User: The target is the DNA-binding transcriptional regulator RamA from Pantoea coffeiphila.

Target sequence: MDFQQETVDDILPWIDEHIGLPLHIQDVAARSGYSKWYFQRLFRQRMNQTLGSYIRERRLYYASQDLALTELTVLDIALRYGFESQQSFTRLFTRYFKAPPARWRRTQR

Starting nanobody: QVQLVESGGGLVQPGGSLRLSCAASGFTIRSYFMGWYRQAPGKQRELVARFLGPSRIGYADSVKGRFTISGDNAKNTVYLQMNSLKPEDTAVYYCNAMRLLGDGSPGVENYWGQGTQVTVSS

Here is the predicted structure of the unmutated complex.
């Protein structure tokens, strides 16, 4: 594994630690020490997906766990993980989990 | 090929301890969301512990304070340390790996191990 790939791997824990905060691609790239464009290229090469897609999928995962483990409202969970609205969260969640968040939550109980 | 192999189960007296291991192959545990579930005889499978992120771990209320999930990326292995075991902890314990797939047809994949039996009895 070369130095550039190690840099991508090292930043993954930092992304997870900040997943519930405003998390701009600029901030992730600054953490890496590379320019925004260059870091996104390295990330895509290492992870076989875009940085934005990776962050979105991690947020969906954490949202699904909050749905299963807490009594937070769907709106609270959507906002906690940086989604602009319950509607946009519900649409994206349903694409991945094949059920709306409230229905999916009931299957986890 | 993704494979999860649990080990460390056995018979233990109430109040005892066990450490379960889940060795993963065919993928890097860092790339998946790892967790532990259990299924007691005649009951539905239930979540025991799951990573929610580097600083967040979800535990079932019934095990909170007694069980600890941890991971070792170098060994590609996840652990469940079980302390102060009770007869109601008797179950088959399963390791789970989950990931989201976004290419073409977004979805969720779950992989399960074969399970390891834990029996708590005097």
């Amino acid at each position: 594994m070369d130095f550039q790939q190690e840099t991508v791997d090292d930043i993954l824990p930092w992304i997870d630690e900040h997943i519930g905060l405003p998390l701009h691609i600029q901030d992730v790239a600054a953490r890496s020490g590379y320019s925004k464009w260059y870091f996104q290229r390295l990330f895509r090469q290492r992870m076989n997906q875009t940085l934005g897609s990776y962050i979105r999928e991690r947020r969906l995962y954490y949202a699904s766990q909050d749905l299963a483990l807490t009594e937070l409202t769907v709106l609270d969970i959507a906002l906690r993980y940086g989604f602009e609205s319950q509607q946009s969260f519900t649409r994206l969640f349903t694409r991945y989990f094949k059920a709306p968040p409230a229905r999916w939550r009931r299957t986890q109980r | 090929q993704v494979q999860l192999v649990e080990s460390g189960g056995g018979l233990v007296q109430p109040g005892g301890s066990l450490r379960l291991s889940c060795a993963a192959s065919g993928f890097t545990i860092r790339s998946y969301f790892m967790g532990w579930y259990r299924q007691a005889p005649g009951k539905q499978r239930e979540l025991v512990a799951r990573f929610l992120g580097p600083s967040r771990i979800g535990y079932a209320d019934s095990v909170k304070g007694r069980f600890t999930i941890s991971g070792d990326n170098a060994k590609n292995t996840v652990y469940l340390q079980m302390n102060s075991l009770k007869p109601e902890d008797t179950a088959v314990y399963y390791c789970n790996a989950m990931r989201l797939l976004g290419d073409g047809s977004p979805g969720v994949e779950n992989y399960w191990g074969q399970g390891t039996q834990v029996t708590v009895s005097s």

Expert: All structures and binding outcomes here are computed predictions, not laboratory measurements.

User: Numbering each chain sequentially, what does p.Leu52Phe + p.Pro106Asn do to the nanobody?

Expert: Leu52 in CDR2 rests against target Gln65, while Pro106 in CDR3 meets target Arg95 and Tyr96 and hydrogen-bonds to Lys98 through the backbone. The pair is expected to hurt. No reliable binding arrangement emerges, and either replacement could be responsible.

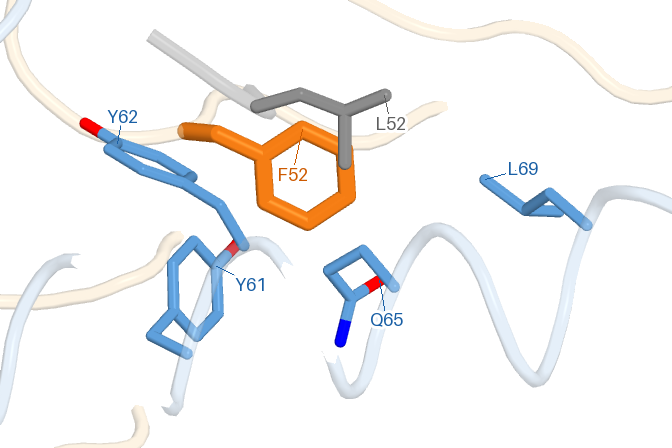
Replacement p.Leu52Phe overlaid on the starting complex near target Gln65, with old side chain gray, new orange and target residues blue. Throughout, dashed lines are the polar contacts of just the one model drawn; some don't hold up in repeat predictions, and the text doesn't count them.

User: And p.Leu52Val + p.Pro54Val?

Expert: Besides Leu52's contact with target Gln65, this involves Pro54, which lies against target Pro13 and Asp16. The variant is predicted to bind more weakly. Its placement is uncertain; a shorter side chain or a looser CDR2 might explain the loss.

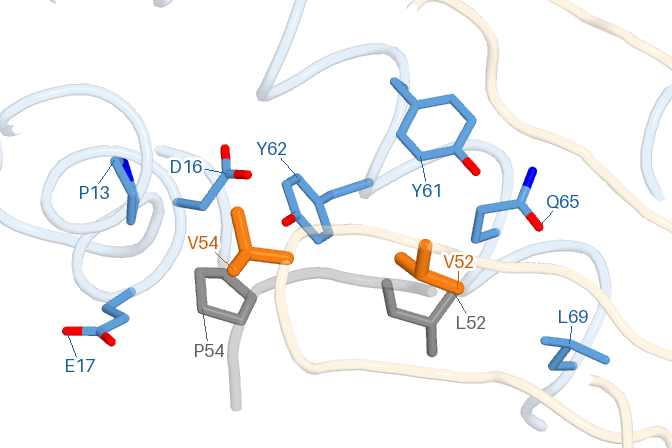
Replacements p.Leu52Val + p.Pro54Val near target Pro13, Asp16 and Gln65.

User: What about p.Leu100Asp?

Expert: Leu100 in CDR3 nestles among target Glu57, Leu60, Tyr96 and Phe97. This replacement is predicted to be damaging. No dependable complex results, plausibly because a carboxylate suits neither the hydrophobic patch nor the nearby glutamate.

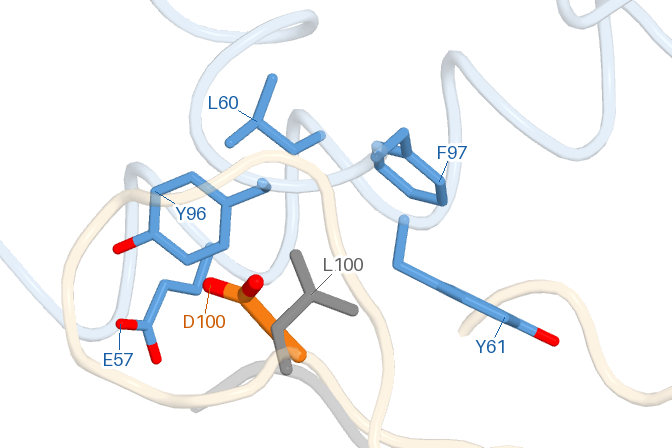
Replacement p.Leu100Asp overlaid on the starting complex near target Glu57, Leu60 and Tyr96.

User: How does p.Arg30His + p.Leu100Pro fare?

Expert: Arg30 in CDR1 has no lasting target contact, and Leu100 occupies that hydrophobic patch. The variant is inferior by the score. Its docking is unresolved; proline may fill the patch poorly, though its effect is not isolated.

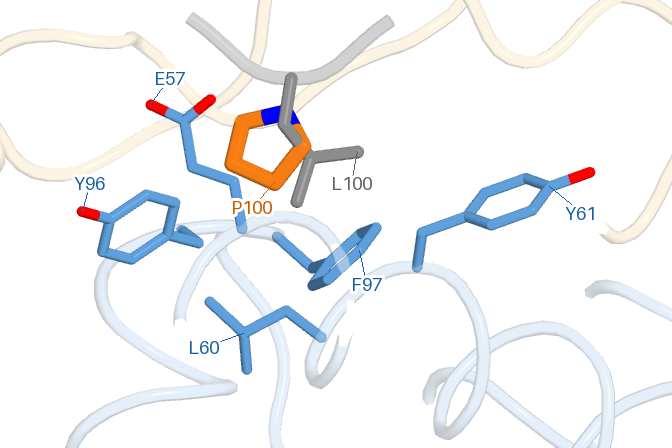
Replacement p.Leu100Pro near target Glu57, Leu60 and Tyr96.

User: And p.Gly53Leu?

Expert: Gly53 in CDR2 grazes target Tyr62. Leucine is expected to hurt, so the starting design remains the incumbent. The variant finds no convincing placement, perhaps because this turn needs glycine's smallness or flexibility.

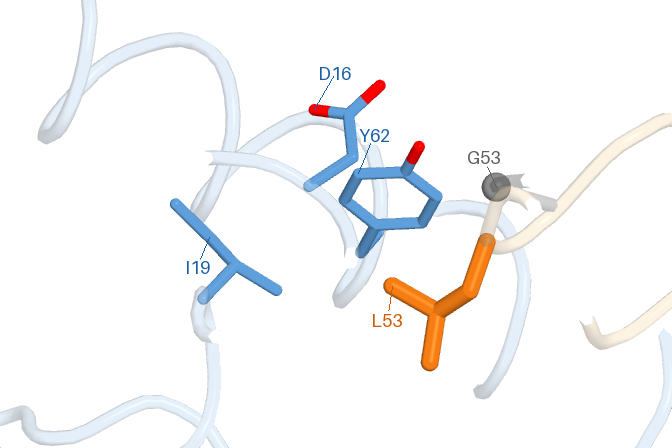
Replacement p.Gly53Leu near target Asp16, Ile19 and Tyr62.

User: What happens with p.Ile57Arg + p.Asp103Glu?

Expert: Neither Ile57 in CDR2 nor Asp103 in CDR3 regularly touches the target. The variant is predicted to bind much more tightly and becomes the incumbent. Arg57 makes no stable contact, and Glu103 only brushes target Asn48 and Gln49. Elsewhere, binder Gln44 and Arg56 gain hydrogen bonds to the backbones of target Arg106 and Asp16, respectively. Binder Val108 settles against target Tyr96, while Leu100 leaves target Phe97. The benefit may be indirect, and neither replacement can take sole credit.

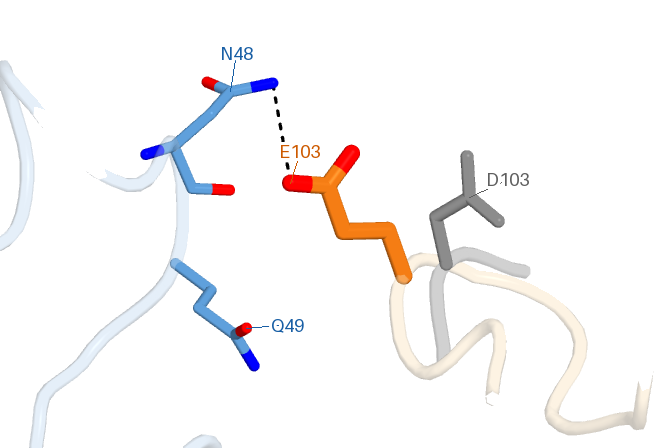
Replacement p.Asp103Glu near target Asn48 and Gln49.

User: What about p.Met98Leu + p.Val108Tyr?

Expert: In CDR3, Met98 contacts target Tyr61, and Val108 meets target Tyr96 and Phe97, with a backbone hydrogen bond to Tyr96. Weaker binding is predicted. Leu98 keeps its partner, but Tyr108 retains only Phe97, and binder Gln44 loses its bond to target Arg106. The larger ring may disturb the backbone pairing.

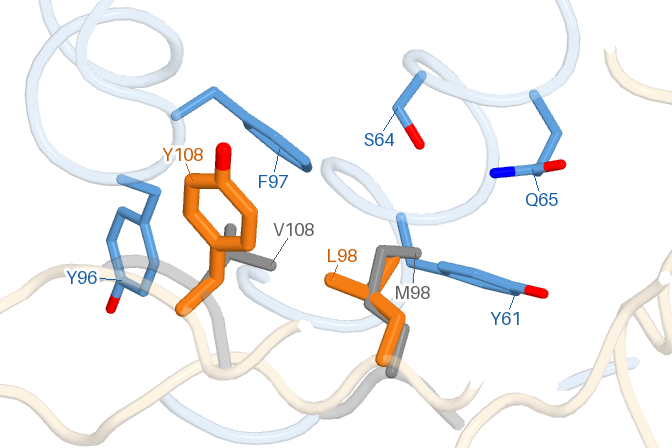
Replacements p.Met98Leu + p.Val108Tyr near target Tyr61, Tyr96 and Phe97.

User: And p.Ser55Tyr?

Expert: Ser55 in CDR2 has no consistent partner. The replacement is predicted to be advantageous and joins the incumbent. Tyr55 lies against target Glu17, probably covering surface that serine cannot reach. Binder Tyr37 also gains contact with target Gln108, and Gly53 forms a backbone hydrogen bond to target Tyr62, which binder Arg56 no longer leans on.

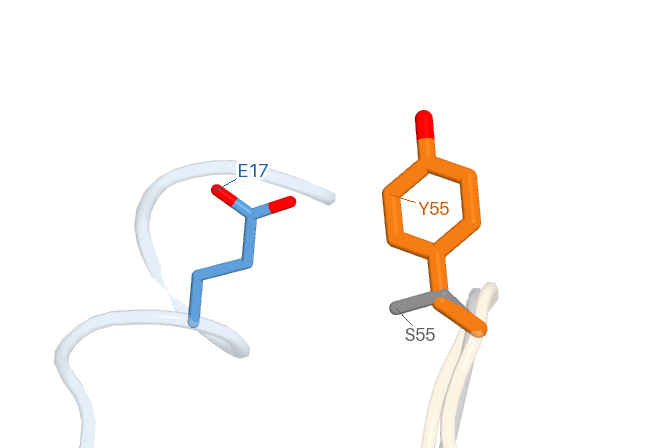
Replacement p.Ser55Tyr near target Glu17.

User: How about p.Phe51Ala + p.Leu100Pro?

Expert: The backbone of Phe51 in CDR2 hydrogen-bonds to target Tyr61, and Leu100 contacts target Glu57, Leu60 and Tyr96. Together the replacements are expected to hurt. Ala51 loses its contact, Pro100 merely skims Glu57, and binder Gly102 and Pro106 lose backbone bonds. Glu103 gains a bond to target Asn48, apparently too little to offset the loosened loops.

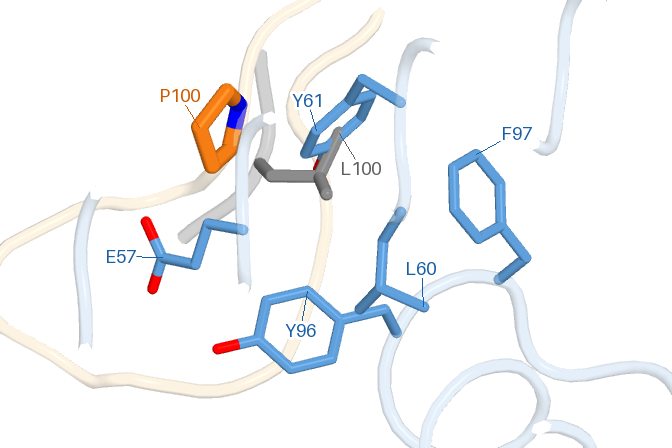
Replacement p.Leu100Pro near target Glu57, Leu60 and Tyr96.

User: What does p.Phe33Ile + p.Gly107Lys do?

Expert: Phe33 in CDR1 presses against target Arg58 and Tyr61; Gly107 in CDR3 lightly touches target Tyr96. The variant is far inferior by the score. With no trustworthy complex to inspect, the two effects cannot be separated.

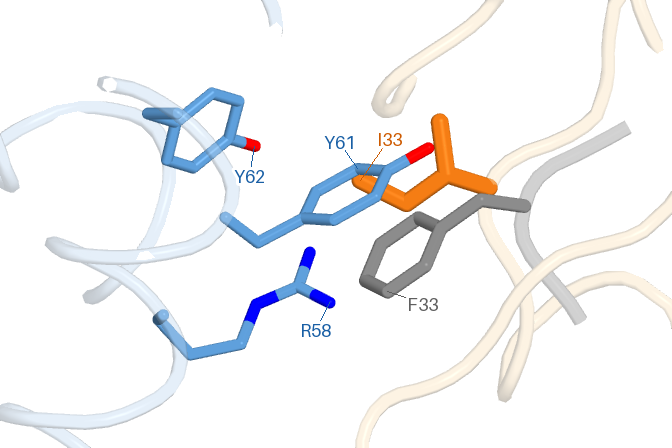
Replacement p.Phe33Ile near target Arg58, Tyr61 and Tyr62.

User: And p.Gly107Phe alone?

Expert: Gly107 has just that light contact with target Tyr96. Phenylalanine is predicted to be severely damaging. The ring finds no lasting partner, and contacts alone do not explain such a drop. The loop may need a backbone shape that glycine adopts easily.

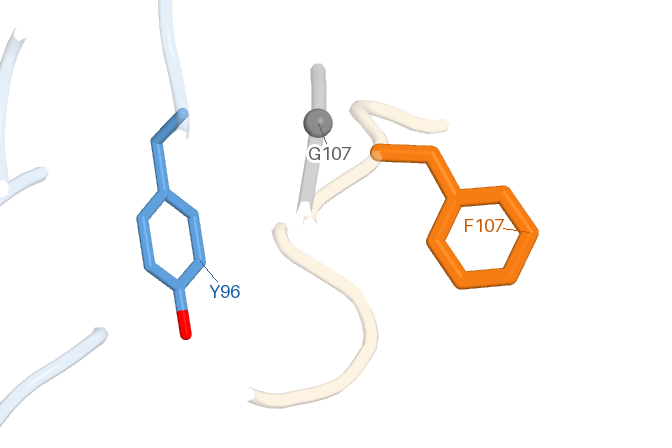
Replacement p.Gly107Phe near target Tyr96.

User: What about p.Phe51Trp + p.Pro106Ile?

Expert: Phe51 bonds to target Tyr61, while Pro106 engages target Arg95, Tyr96 and Lys98. Much weaker binding is predicted. Ile106 preserves those contacts, but Trp51 only grazes Tyr61, and framework Tyr37 and Gln44 lose contacts with target Arg106, Thr107 and Gln108. The whole nanobody may sit differently.

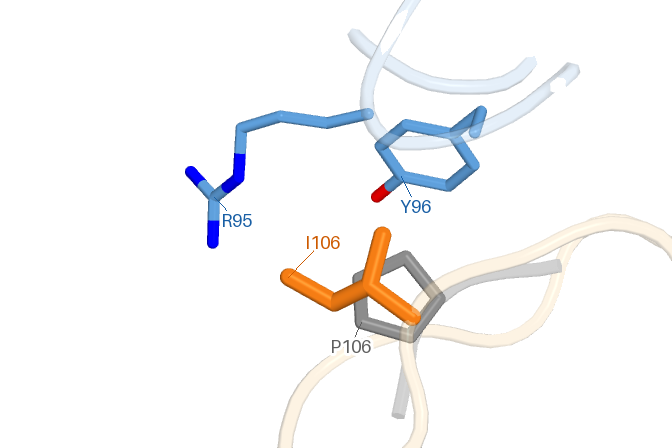
Replacement p.Pro106Ile near target Arg95 and Tyr96.

User: And p.Phe33Leu + p.Gly102Asp?

Expert: Phe33 touches target Arg58 and Tyr61, and Gly102 in CDR3 makes a backbone hydrogen bond to target Glu57. This combination is expected to hurt greatly. Leu33 keeps only Tyr61, while Asp102 gives up the bond and brings its negative charge near Glu57. Repulsion is a likely contributor.

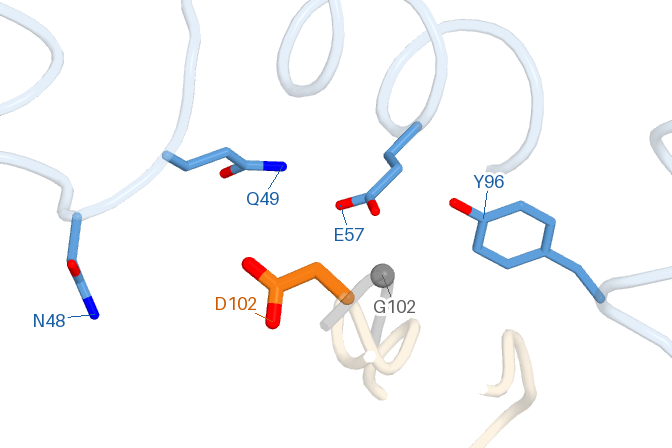
Replacement p.Gly102Asp near target Asn48, Gln49 and Glu57.

User: How does p.Phe33Met compare?

Expert: The same ring against target Arg58 and Tyr61 is replaced. Methionine is predicted to be tolerated, with about the same result, and the incumbent stays. Met33 contacts Tyr61 alone, suggesting that packing against Arg58 is dispensable.

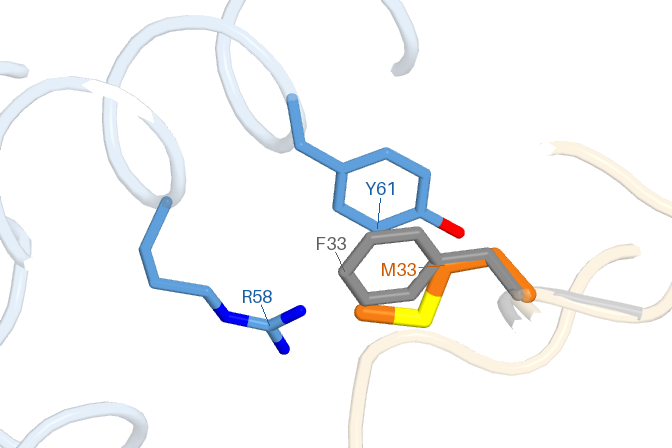
Replacement p.Phe33Met near target Arg58 and Tyr61.

User: What about p.Phe33Leu + p.Leu101Trp?

Expert: Alongside Phe33, this changes Leu101 in CDR3, which skims target Glu57 and Tyr96. The variant is predicted to bind more weakly. Leu33 retains Tyr61, and Trp101 adds bulk without closer contact. Framework Tyr37, Gln44 and Leu47 lose contacts with target Gln108 and Arg109, which may matter more than losing Arg58, given the methionine result.

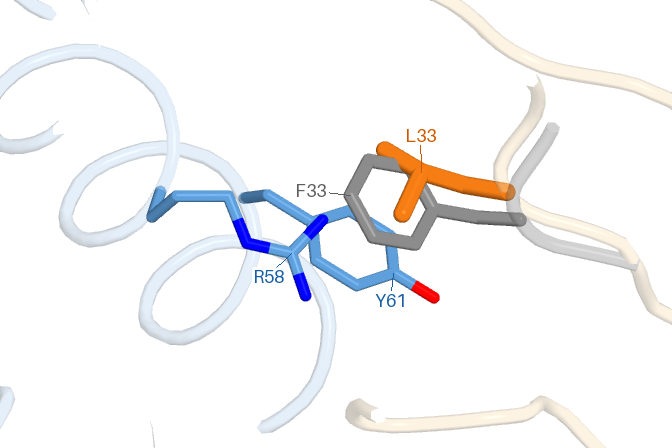
Replacement p.Phe33Leu near target Arg58 and Tyr61.

User: And p.Ser31Asp + p.Arg99Lys?

Expert: Neither Ser31 in CDR1 nor Arg99 in CDR3 has a steady partner on the target. The variant is superior by the score, so both replacements carry forward. The new residues also stay clear of the target, leaving the gain unexplained by contacts.

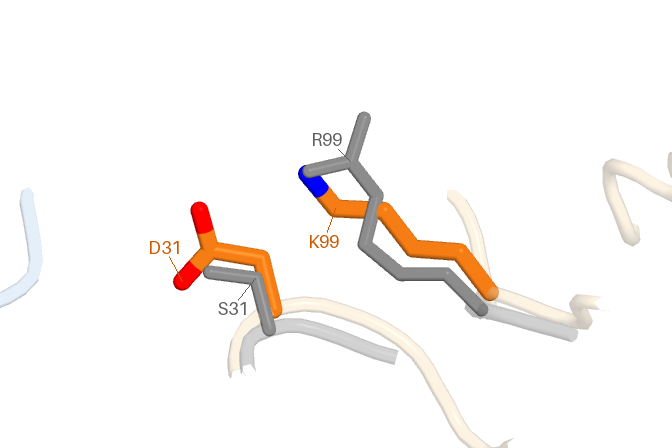
Replacements p.Ser31Asp + p.Arg99Lys, with no target residue close enough to draw.

User: What happens with p.Tyr55Lys + p.Pro106Phe?

Expert: In this incumbent, Tyr55 brushes target Pro13 and Glu17, and Pro106 still engages target Arg95, Tyr96 and Lys98. The pair is predicted to be damaging. Lys55 finds no partner despite the nearby glutamate. Phe106 keeps the packing but loses the Lys98 bond, and binder Gly53 loses its bond to target Tyr62. Both loops may be less well seated.

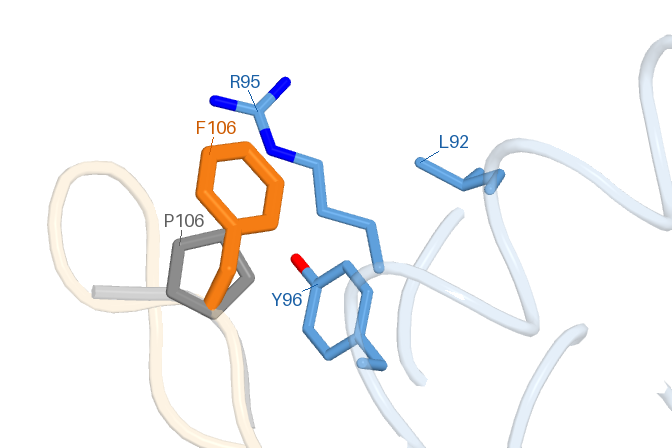
Replacement p.Pro106Phe near target Leu92, Arg95 and Tyr96.

User: How about p.Tyr59Phe + p.Gly107Asn?

Expert: Tyr59 in CDR2 just reaches target Leu69, and Gly107 lies lightly against target Arg95, Tyr96 and Lys98. This variant is expected to hurt substantially. Its position on the target is uncertain. The earlier glycine replacements cast suspicion on Asn107, without clearing Phe59.

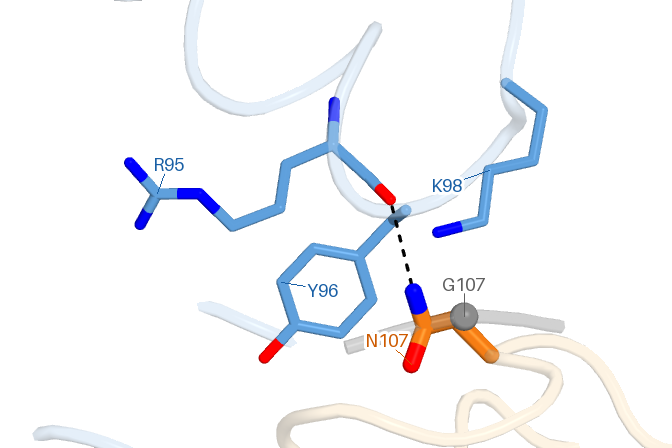
Replacement p.Gly107Asn near target Arg95, Tyr96 and Lys98.

User: And p.Gly107Ala?

Expert: This adds only a methyl group to the glycine beside target Arg95, Tyr96 and Lys98. The variant is predicted to bind far more weakly. No credible arrangement emerges, suggesting that this position needs glycine's backbone freedom or has no room for a side chain.

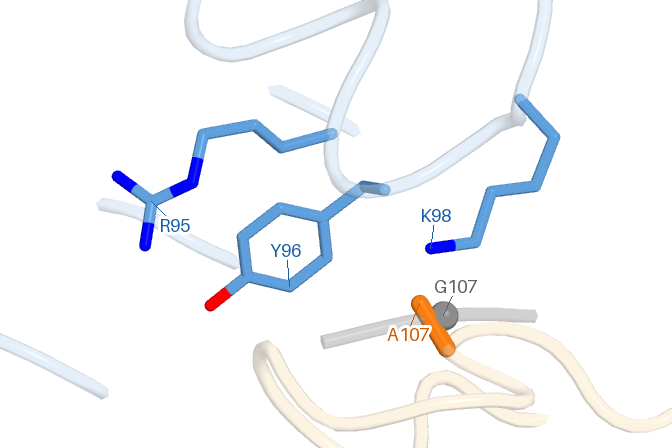
Replacement p.Gly107Ala near target Arg95, Tyr96 and Lys98.

User: Which design is best overall, and what does this target want?

Expert: The best carries p.Ser31Asp + p.Ser55Tyr + p.Ile57Arg + p.Arg99Lys + p.Asp103Glu. It is predicted to bind much more tightly than the start, with moderate confidence in the interface.

Final nanobody: QVQLVESGGGLVQPGGSLRLSCAASGFTIRDYFMGWYRQAPGKQRELVARFLGPYRRGYADSVKGRFTISGDNAKNTVYLQMNSLKPEDTAVYYCNAMKLLGEGSPGVENYWGQGTQVTVSS

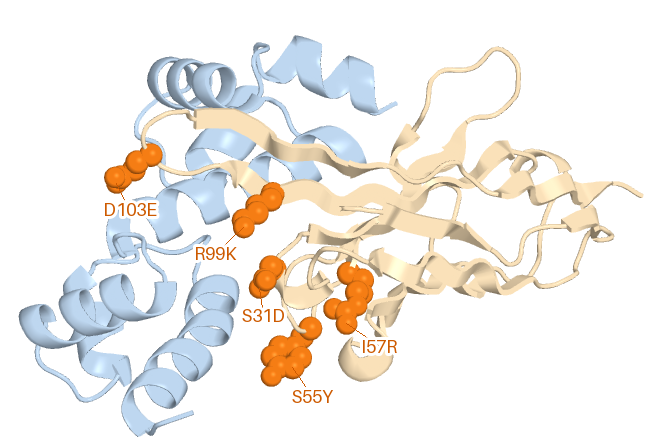
The whole final complex, with target pale blue, binder pale orange and side chains differing from the start as orange spheres.

The predictions favor preserving the core while varying its edges, as with tyrosine at binder position 55. Target Tyr61 and its neighbors Tyr62 and Gln65 are met by phenylalanine or methionine at binder 33, by Met98, and by CDR2 from Arg50 to Gly53. The patch around target Leu60, Tyr96 and Phe97 suits the aliphatic binder residues Leu100, Pro106 and Val108, supported by backbone hydrogen bonds. Framework Tyr37, Gln44, Glu46 and Leu47 hold the target's C-terminal end.

The predictions argue against replacing binder Gly107 or Gly53, and against acidic side chains near target Glu57. With less certainty, since these came only in pairs, they also disfavor proline at binder 100 and replacing Phe51, Leu52 or Pro106.